# A minibinder at the surface of a DUF2922 protein

A proline sits at the end of a strand in the DUF2922 domain-containing protein from Thermotogales, presenting a rigid nonpolar ring. It belongs to a site made of aliphatic side chains, a partly acidic helix and adjoining loops. This study ranks variants of an 83-residue helical minibinder against that site. All structures and binding effects here are computed predictions, not experimental measurements.

Target sequence: MKRLTLVYRKLENGQMKTYRINIPEPVDNINVQELQQDMEYLKAINVVPDGFEPDEARVTETNIEVLINLIE

Starting binder: SVDDAIRKFAAGQVAVMAEMKANPGKSYADVVKEIKTGGKSLLKEVAKKAPPALAKEALKIADGMSEKDFDAVVRLLEEQAKQ

This is the structural model for those sequences.
């Protein structure tokens, strides 16, 4: 299972604050330039808290191998 | 695609933030629970409380949501509520 995480960061009073948006099931061939534009779009329409700036986007893949399944 | 999922999330987030602004006593999690129960029609109703340009865009996106899309948006909003 794949998950795309959009990471926004804000430096506030000497502390780094982080805001994350998790998008499940991203497409396999993500265009990085389009993704950066999407992160800017979300900021522009005020759905990202004030002061947070785009920092990172990452794909995490989790694979589960079921070795025992006694009930199903 | 990524663009589609991001825009649908944005529509949901606009609605949640508009409801919180209109009802300061409600938490983000409270509003997400209400939207989950009230369905896509409630999402549209609360999105109308957003500033006009955002409301128009959010309603357009919501009109294009299947029930599967709506369920996915609710899951994204629930993940956001954990932050």
């Amino acid at each position: 299972m794949k998950r795309l995480t959009l990471v926004y960061r804000k430096l506030e009073n000497g502390q780094m604050k982080t805001y994350r948006i998790n998008i499940p099931e991203p497409v396999d061939n993500i265009n990085v330039q389009e993704l950066q534009q999407d992160m800017e779009y979300l900021k522009a329409i005020n759905v990202v808290p004030d002061g947070f700036e785009p920092d990172e986007a990452r794909v995490t893949e989790t694979n589960i191998e079921v070795l025992i399944n006694l009930i199903e | 695609s990524v663009d589609d999922a991001i825009r649908k999330f944005a529509a949901g987030q606009v609605a949640v933030m508009a409801e919180m602004k209109a009802n300061p006593g409600k938490s983000y999690a409270d509003v997400v629970k209400e939207i989950k129960t009230g369905g896509k029609s409630l999402l549209k109703e609360v999105a109308k409380k957003a500033p006009p340009a955002l409301a128009k865009e959010a309603l357009k996106i919501a009109d294009g949501m299947s029930e599967k899309d709506f369920d996915a948006v609710v899951r994204l909003l629930e993940e956001q509520a954990k932050q």

At the start, the binder's first helix lies against target Ile21, Ile23, Leu42 and Val47, and its fifth helix meets the proline, Pro24. Each candidate is made from, and compared with, the template, meaning the best design so far.

## I6Y

Binder Ile6, in the first helix, nestles among target Leu6, Ile23, Asp38 and Leu42. The predicted outcome of I6Y is a loss of binding. The model cannot place this candidate reliably, but a bulky ring with a hydroxyl plausibly fits poorly in a largely aliphatic pocket. Isoleucine stays.

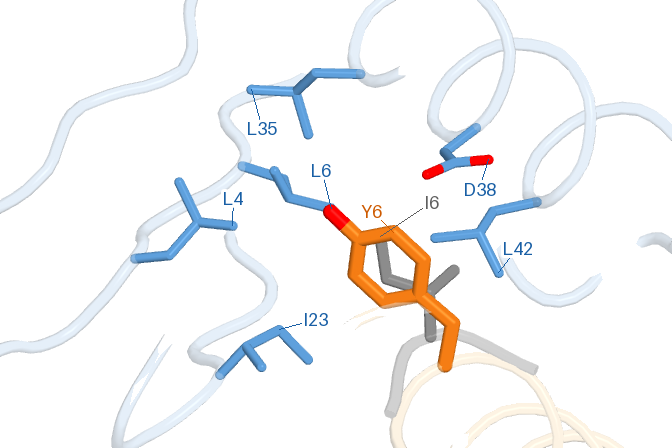
I6Y among target Leu6, Ile23, Asp38 and Leu42, with the old side chain gray, the new one orange and target residues blue. Here and below, any dashes link polar atoms that lie close in one sampled model; the description keeps to bonds found in a majority of the models.

## D3I and E57K

Binder Asp3 lies near the like charges of target Glu34 and Asp38, while binder Glu57, in the fourth helix, hydrogen-bonds to target Tyr41. For D3I with E57K, the model expects binding to fall. No dependable structure emerges to show which mutation is responsible, and neither is kept.

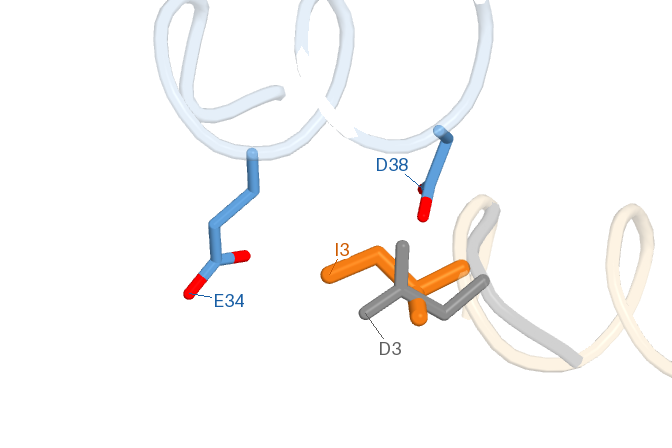
D3I beside target Glu34 and Asp38.

## L76K

Binder Leu76, in the fifth helix, rests against target Pro24. The modelled interface after L76K is plausibly less stable, and the template stands. The new geometry is uncertain, though a long, charged side chain is probably a poor partner for the nonpolar ring.

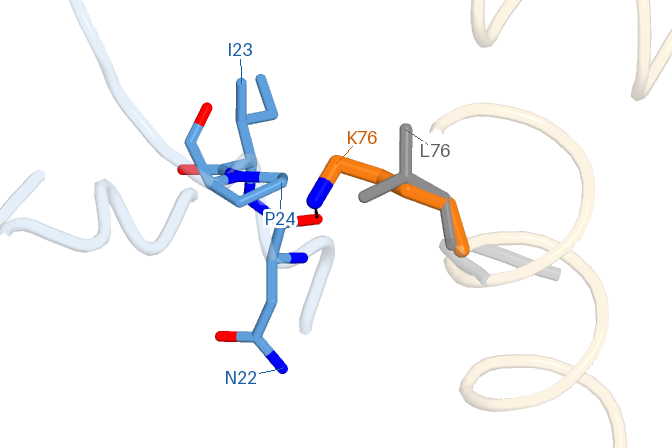
L76K near target Asn22, Ile23 and Pro24.

## L76A

The same leucine against target Pro24 is now cut back to a methyl group. With L76A in place, the target is predicted to be engaged better than by the template, and this candidate takes over that role.

Alanine still meets Pro24, and its small size may let the binder settle differently. Elsewhere, binder Asp3 is no longer close to target Glu34, while hydrogen bonds from binder Gln13 to the target's Val47 backbone and from binder Glu57 to target Tyr41 disappear.

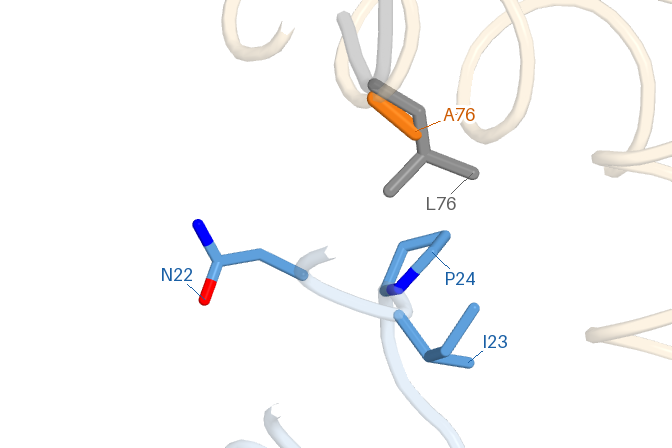
L76A near target Asn22, Ile23 and Pro24.

## R7A and A76G

Consider R7A with A76G. Binder Arg7 grazes target Asp38 and Tyr41, and binder Ala76 sits against target Pro24. The pair hurts predicted binding severely and is dropped.

Ala7 has no lasting contact, Gly76 only brushes target Asn22 and Pro24, and binder Ile6 parts from target Leu6. Glycine may weaken both packing and the helix, but its effect cannot be separated from that of losing the arginine.

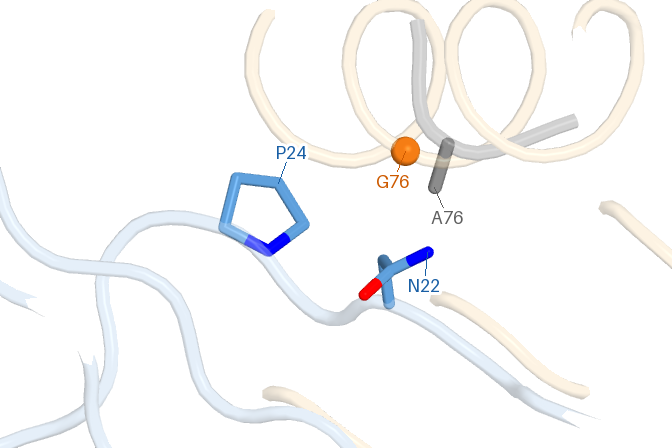
A76G beside target Asn22 and Pro24.

## M17K and E79D

Binder Met17 lies against target Asn46 and Val47. Binder Glu79, in the fifth helix, forms a salt bridge with target Arg3 and touches target Asn22. The computed outcome of M17K with E79D is no real change in binding, so the template is retained.

Lys17 only skims the same loop residues. The shorter Asp79 gives up the salt bridge but hydrogen-bonds to Asn22, which may offset the losses.

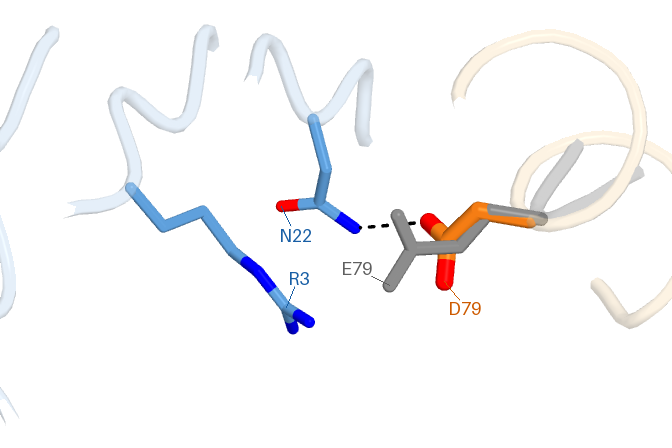
E79D with target Arg3 and Asn22.

## R7V and F9M

In the binder's first helix, Arg7 lightly contacts target Asp38 and Tyr41, and Phe9 covers target Ile21 and Ile23. For R7V with F9M, the model expects binding to fall sharply, and both are set aside. It finds no trustworthy arrangement of the complex. Valine's poor fit to helices and the loss of a flat aromatic face are both possible causes.

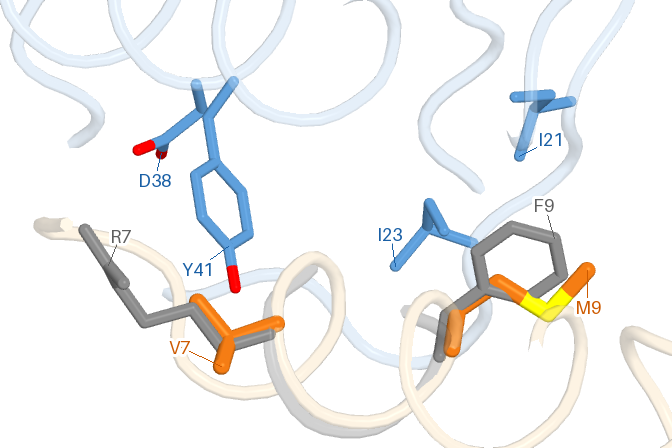
F9M and R7V with target Ile21, Ile23, Asp38 and Tyr41.

## I6M

Methionine replaces binder Ile6 in the pocket of target Leu6, Ile23, Asp38 and Leu42. The interface after I6M is predicted to be far less stable, so isoleucine remains.

Met6 reaches target Leu35 but lets go of Ile23. Since tyrosine also fares poorly here, the pocket seems to favor a compact, branched shape, which hydrophobicity alone does not supply.

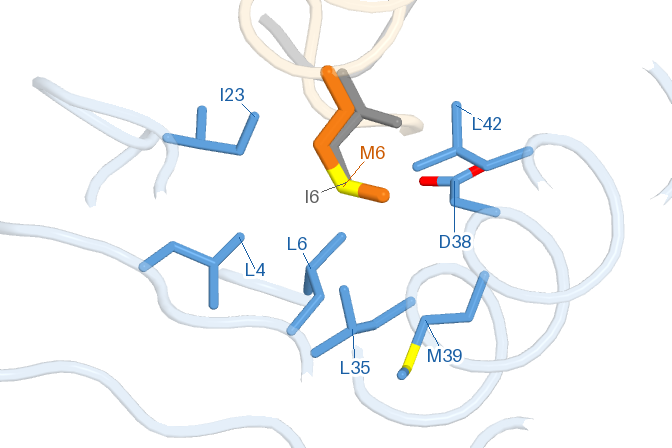
I6M among target Leu6, Ile23, Leu35, Asp38 and Leu42.

## D3S and A72W

Binder Asp3 still faces the like charge of target Asp38, and binder Ala72, in the fifth helix, scarcely reaches target Pro24. With D3S and A72W in place, the model has the target engaged better than by the template. Both mutations are carried forward.

Ser3 hydrogen-bonds to Asp38. Trp72 lies against target Ile23 and Pro24 and hydrogen-bonds to the proline's backbone. Relief of repulsion and broader packing could each contribute, apparently outweighing the contacts lost between binder Ile6 and target Leu6 and between binder Glu79 and target Asn22.

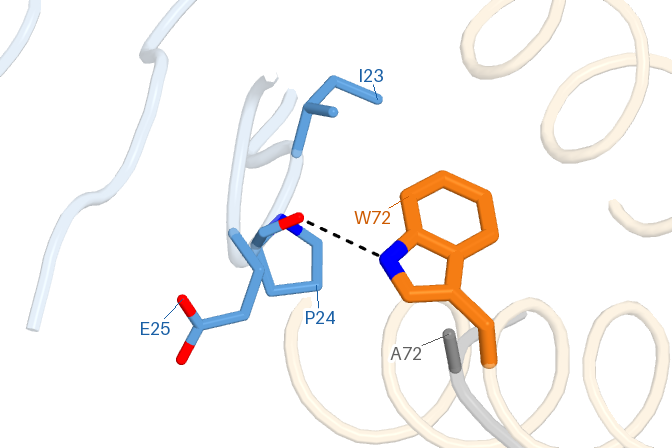
A72W beside target Ile23, Pro24 and Glu25.

## I6Y and Q13M

Take I6Y together with Q13M. In this template, binder Ile6 contacts target Ile23, Asp38 and Leu42, and binder Gln13 leans on target Val47. The pair greatly hurts predicted binding and is not kept. The binder's placement is too uncertain to read contacts from. The result agrees with that of I6Y alone, although Q13M may share the blame.

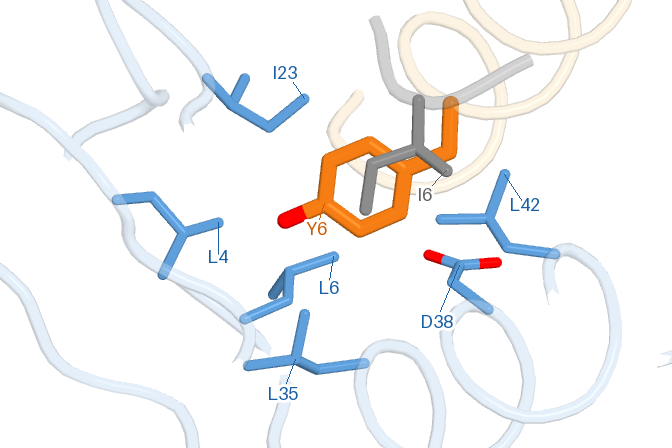
I6Y among target Leu6, Ile23, Asp38 and Leu42.

## A22E

Binder Ala22, at the far end of the first helix, makes no persistent contact with the target. The expected outcome of A22E is no real change in binding. Glutamate also stays clear of the target, which probably explains the indifference, and the template keeps alanine.

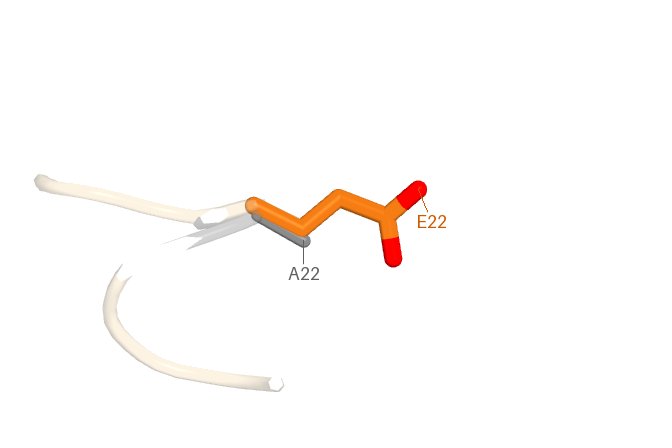
A22E, with no target residue near enough to be drawn.

## V2S

Binder Val2, at the start of the first helix, touches Ile30 in a target loop. For V2S, the model expects binding to hold. Serine maintains that contact, suggesting that this position does not strictly need a nonpolar group. The template is unchanged.

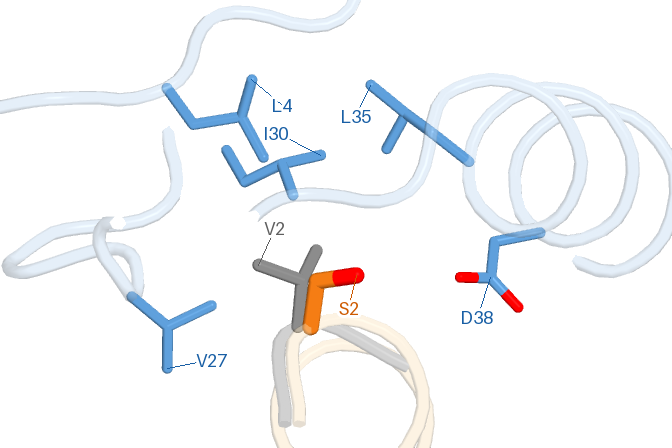
V2S near target Leu4, Val27, Ile30, Leu35 and Asp38.

## S3H and F9Y

Binder Ser3 hydrogen-bonds to target Asp38, and binder Phe9 spans target Ile21 and Ile23. The modelled interface after S3H and F9Y is plausibly as stable as before, and neither is adopted.

His3 preserves the hydrogen bond and lies against target Glu34 and Asp38. Tyr9 keeps Ile21 but loses Ile23, while binder Ala10 comes to meet target Tyr41. These gains and losses may cancel.

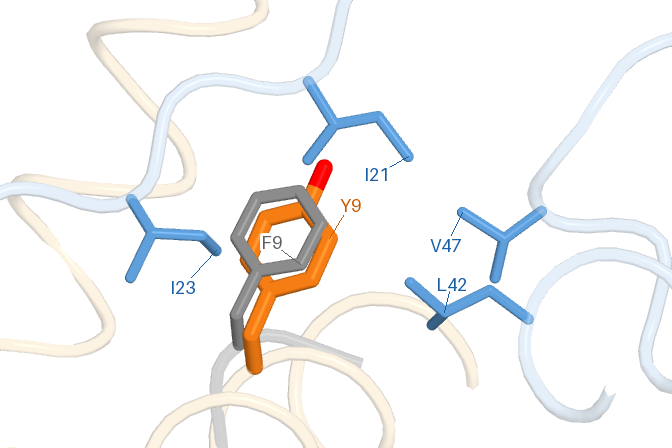
F9Y with target Ile21, Ile23, Leu42 and Val47.

## M17V

Binder Met17 extends from the first helix to target Val47. With M17V in place, the target is predicted to be engaged less well than by the template, so methionine stays. Valine makes no consistent contact and is probably too short to reach the loop.

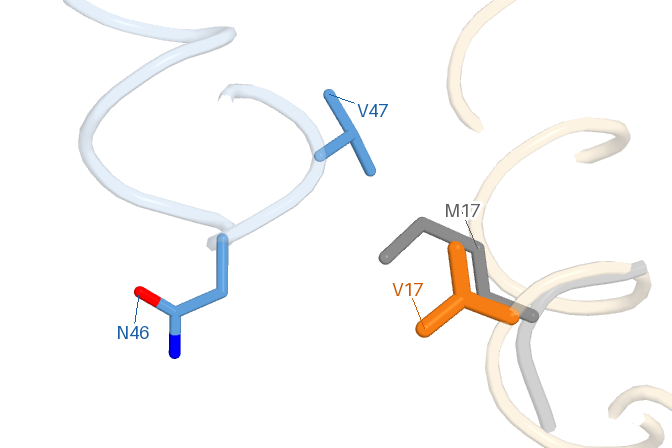
M17V near target Asn46 and Val47.

## A5Q

Consider A5Q, at a first-helix position where the binder's alanine has no regular partner on the target. It helps predicted binding and joins the template.

Gln5 hydrogen-bonds to the backbone of target Glu25 and Val27 and lies along target Pro26 and Val27. Loops often leave backbone groups unpaired, and an amide that can both donate and accept hydrogen bonds probably suits them well. Binder Glu79 also gains contact with target Pro24.

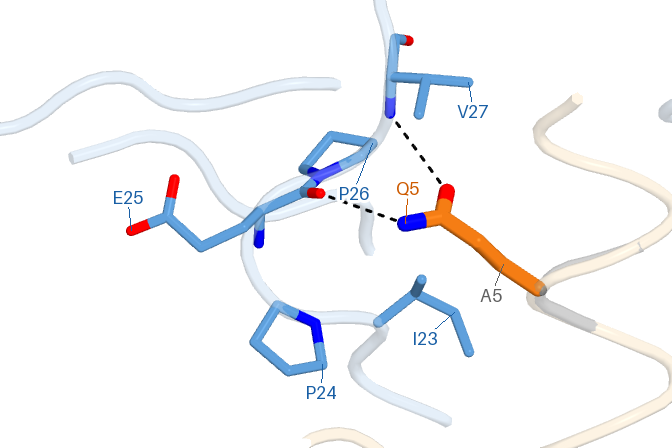
A5Q beside target Pro24, Glu25, Pro26 and Val27.

## M17I

Isoleucine replaces binder Met17, which still rests on target Val47. The predicted outcome of M17I is no real change in binding, and the template keeps methionine. Ile17 preserves the contact. Read alongside valine and, more tentatively, lysine, this suggests that reaching the loop matters more than the exact side chain.

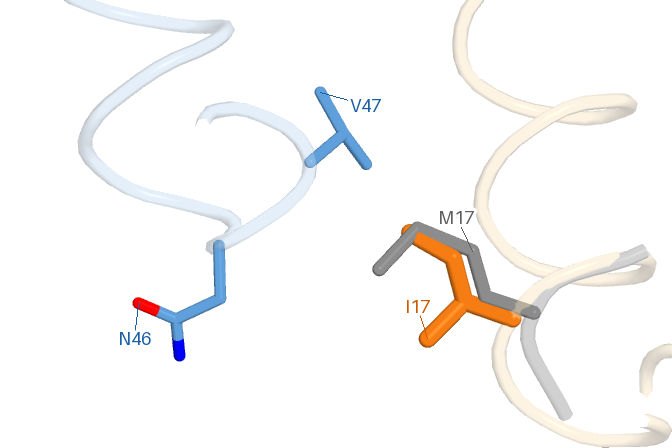
M17I near target Asn46 and Val47.

## The design with D3S, A5Q, A72W and L76A

The best design is the A5Q candidate, which also carries D3S, A72W and L76A. Its predicted binding ranks far above that of the start, and its interface is modelled with confidence.

Final binder: SVSDQIRKFAAGQVAVMAEMKANPGKSYADVVKEIKTGGKSLLKEVAKKAPPALAKEALKIADGMSEKDFDWVVRALEEQAKQ

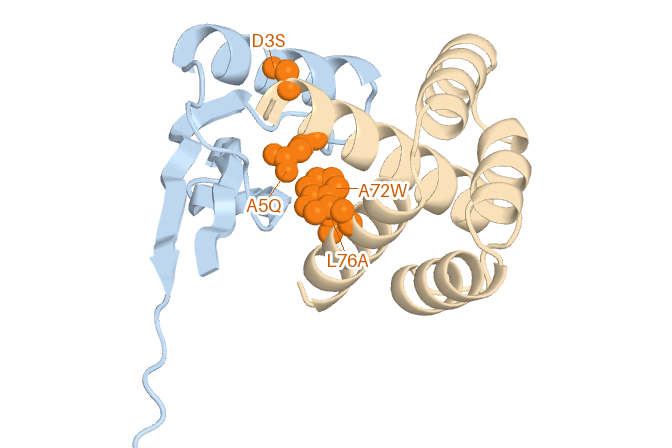
The whole final complex, with the target pale blue, the binder pale orange and side chains that differ from the start as orange spheres.

## What this target asks of a binder

At the nonpolar center, the predictions favor isoleucine at binder position 6, against target Ile23 and Leu42, and are consistent with an aromatic ring at position 9 over target Ile21. Around this center they favor glutamine at binder position 5 for the loop backbone, a neutral hydrogen-bond donor at 3 for target Asp38, and enough length at 17 to reach target Val47.

Around target Pro24, they favor alanine at binder position 76 and tryptophan at 72, the latter introduced only together with D3S. The final model also has salt bridges from binder Arg75 to target Glu25 and from binder Glu79 to target Arg3. Binder Gln80 and Gln83 hydrogen-bond to the target's strand backbone, and binder Arg7 rests on target Tyr41.

The predictions argue against tyrosine or methionine at binder position 6, lysine at 76, valine at 17 and probably an acid at 3. They also disfavor D3I with E57K, R7A with A76G, and R7V with F9M, although those warnings apply to the pairs rather than to any single mutation.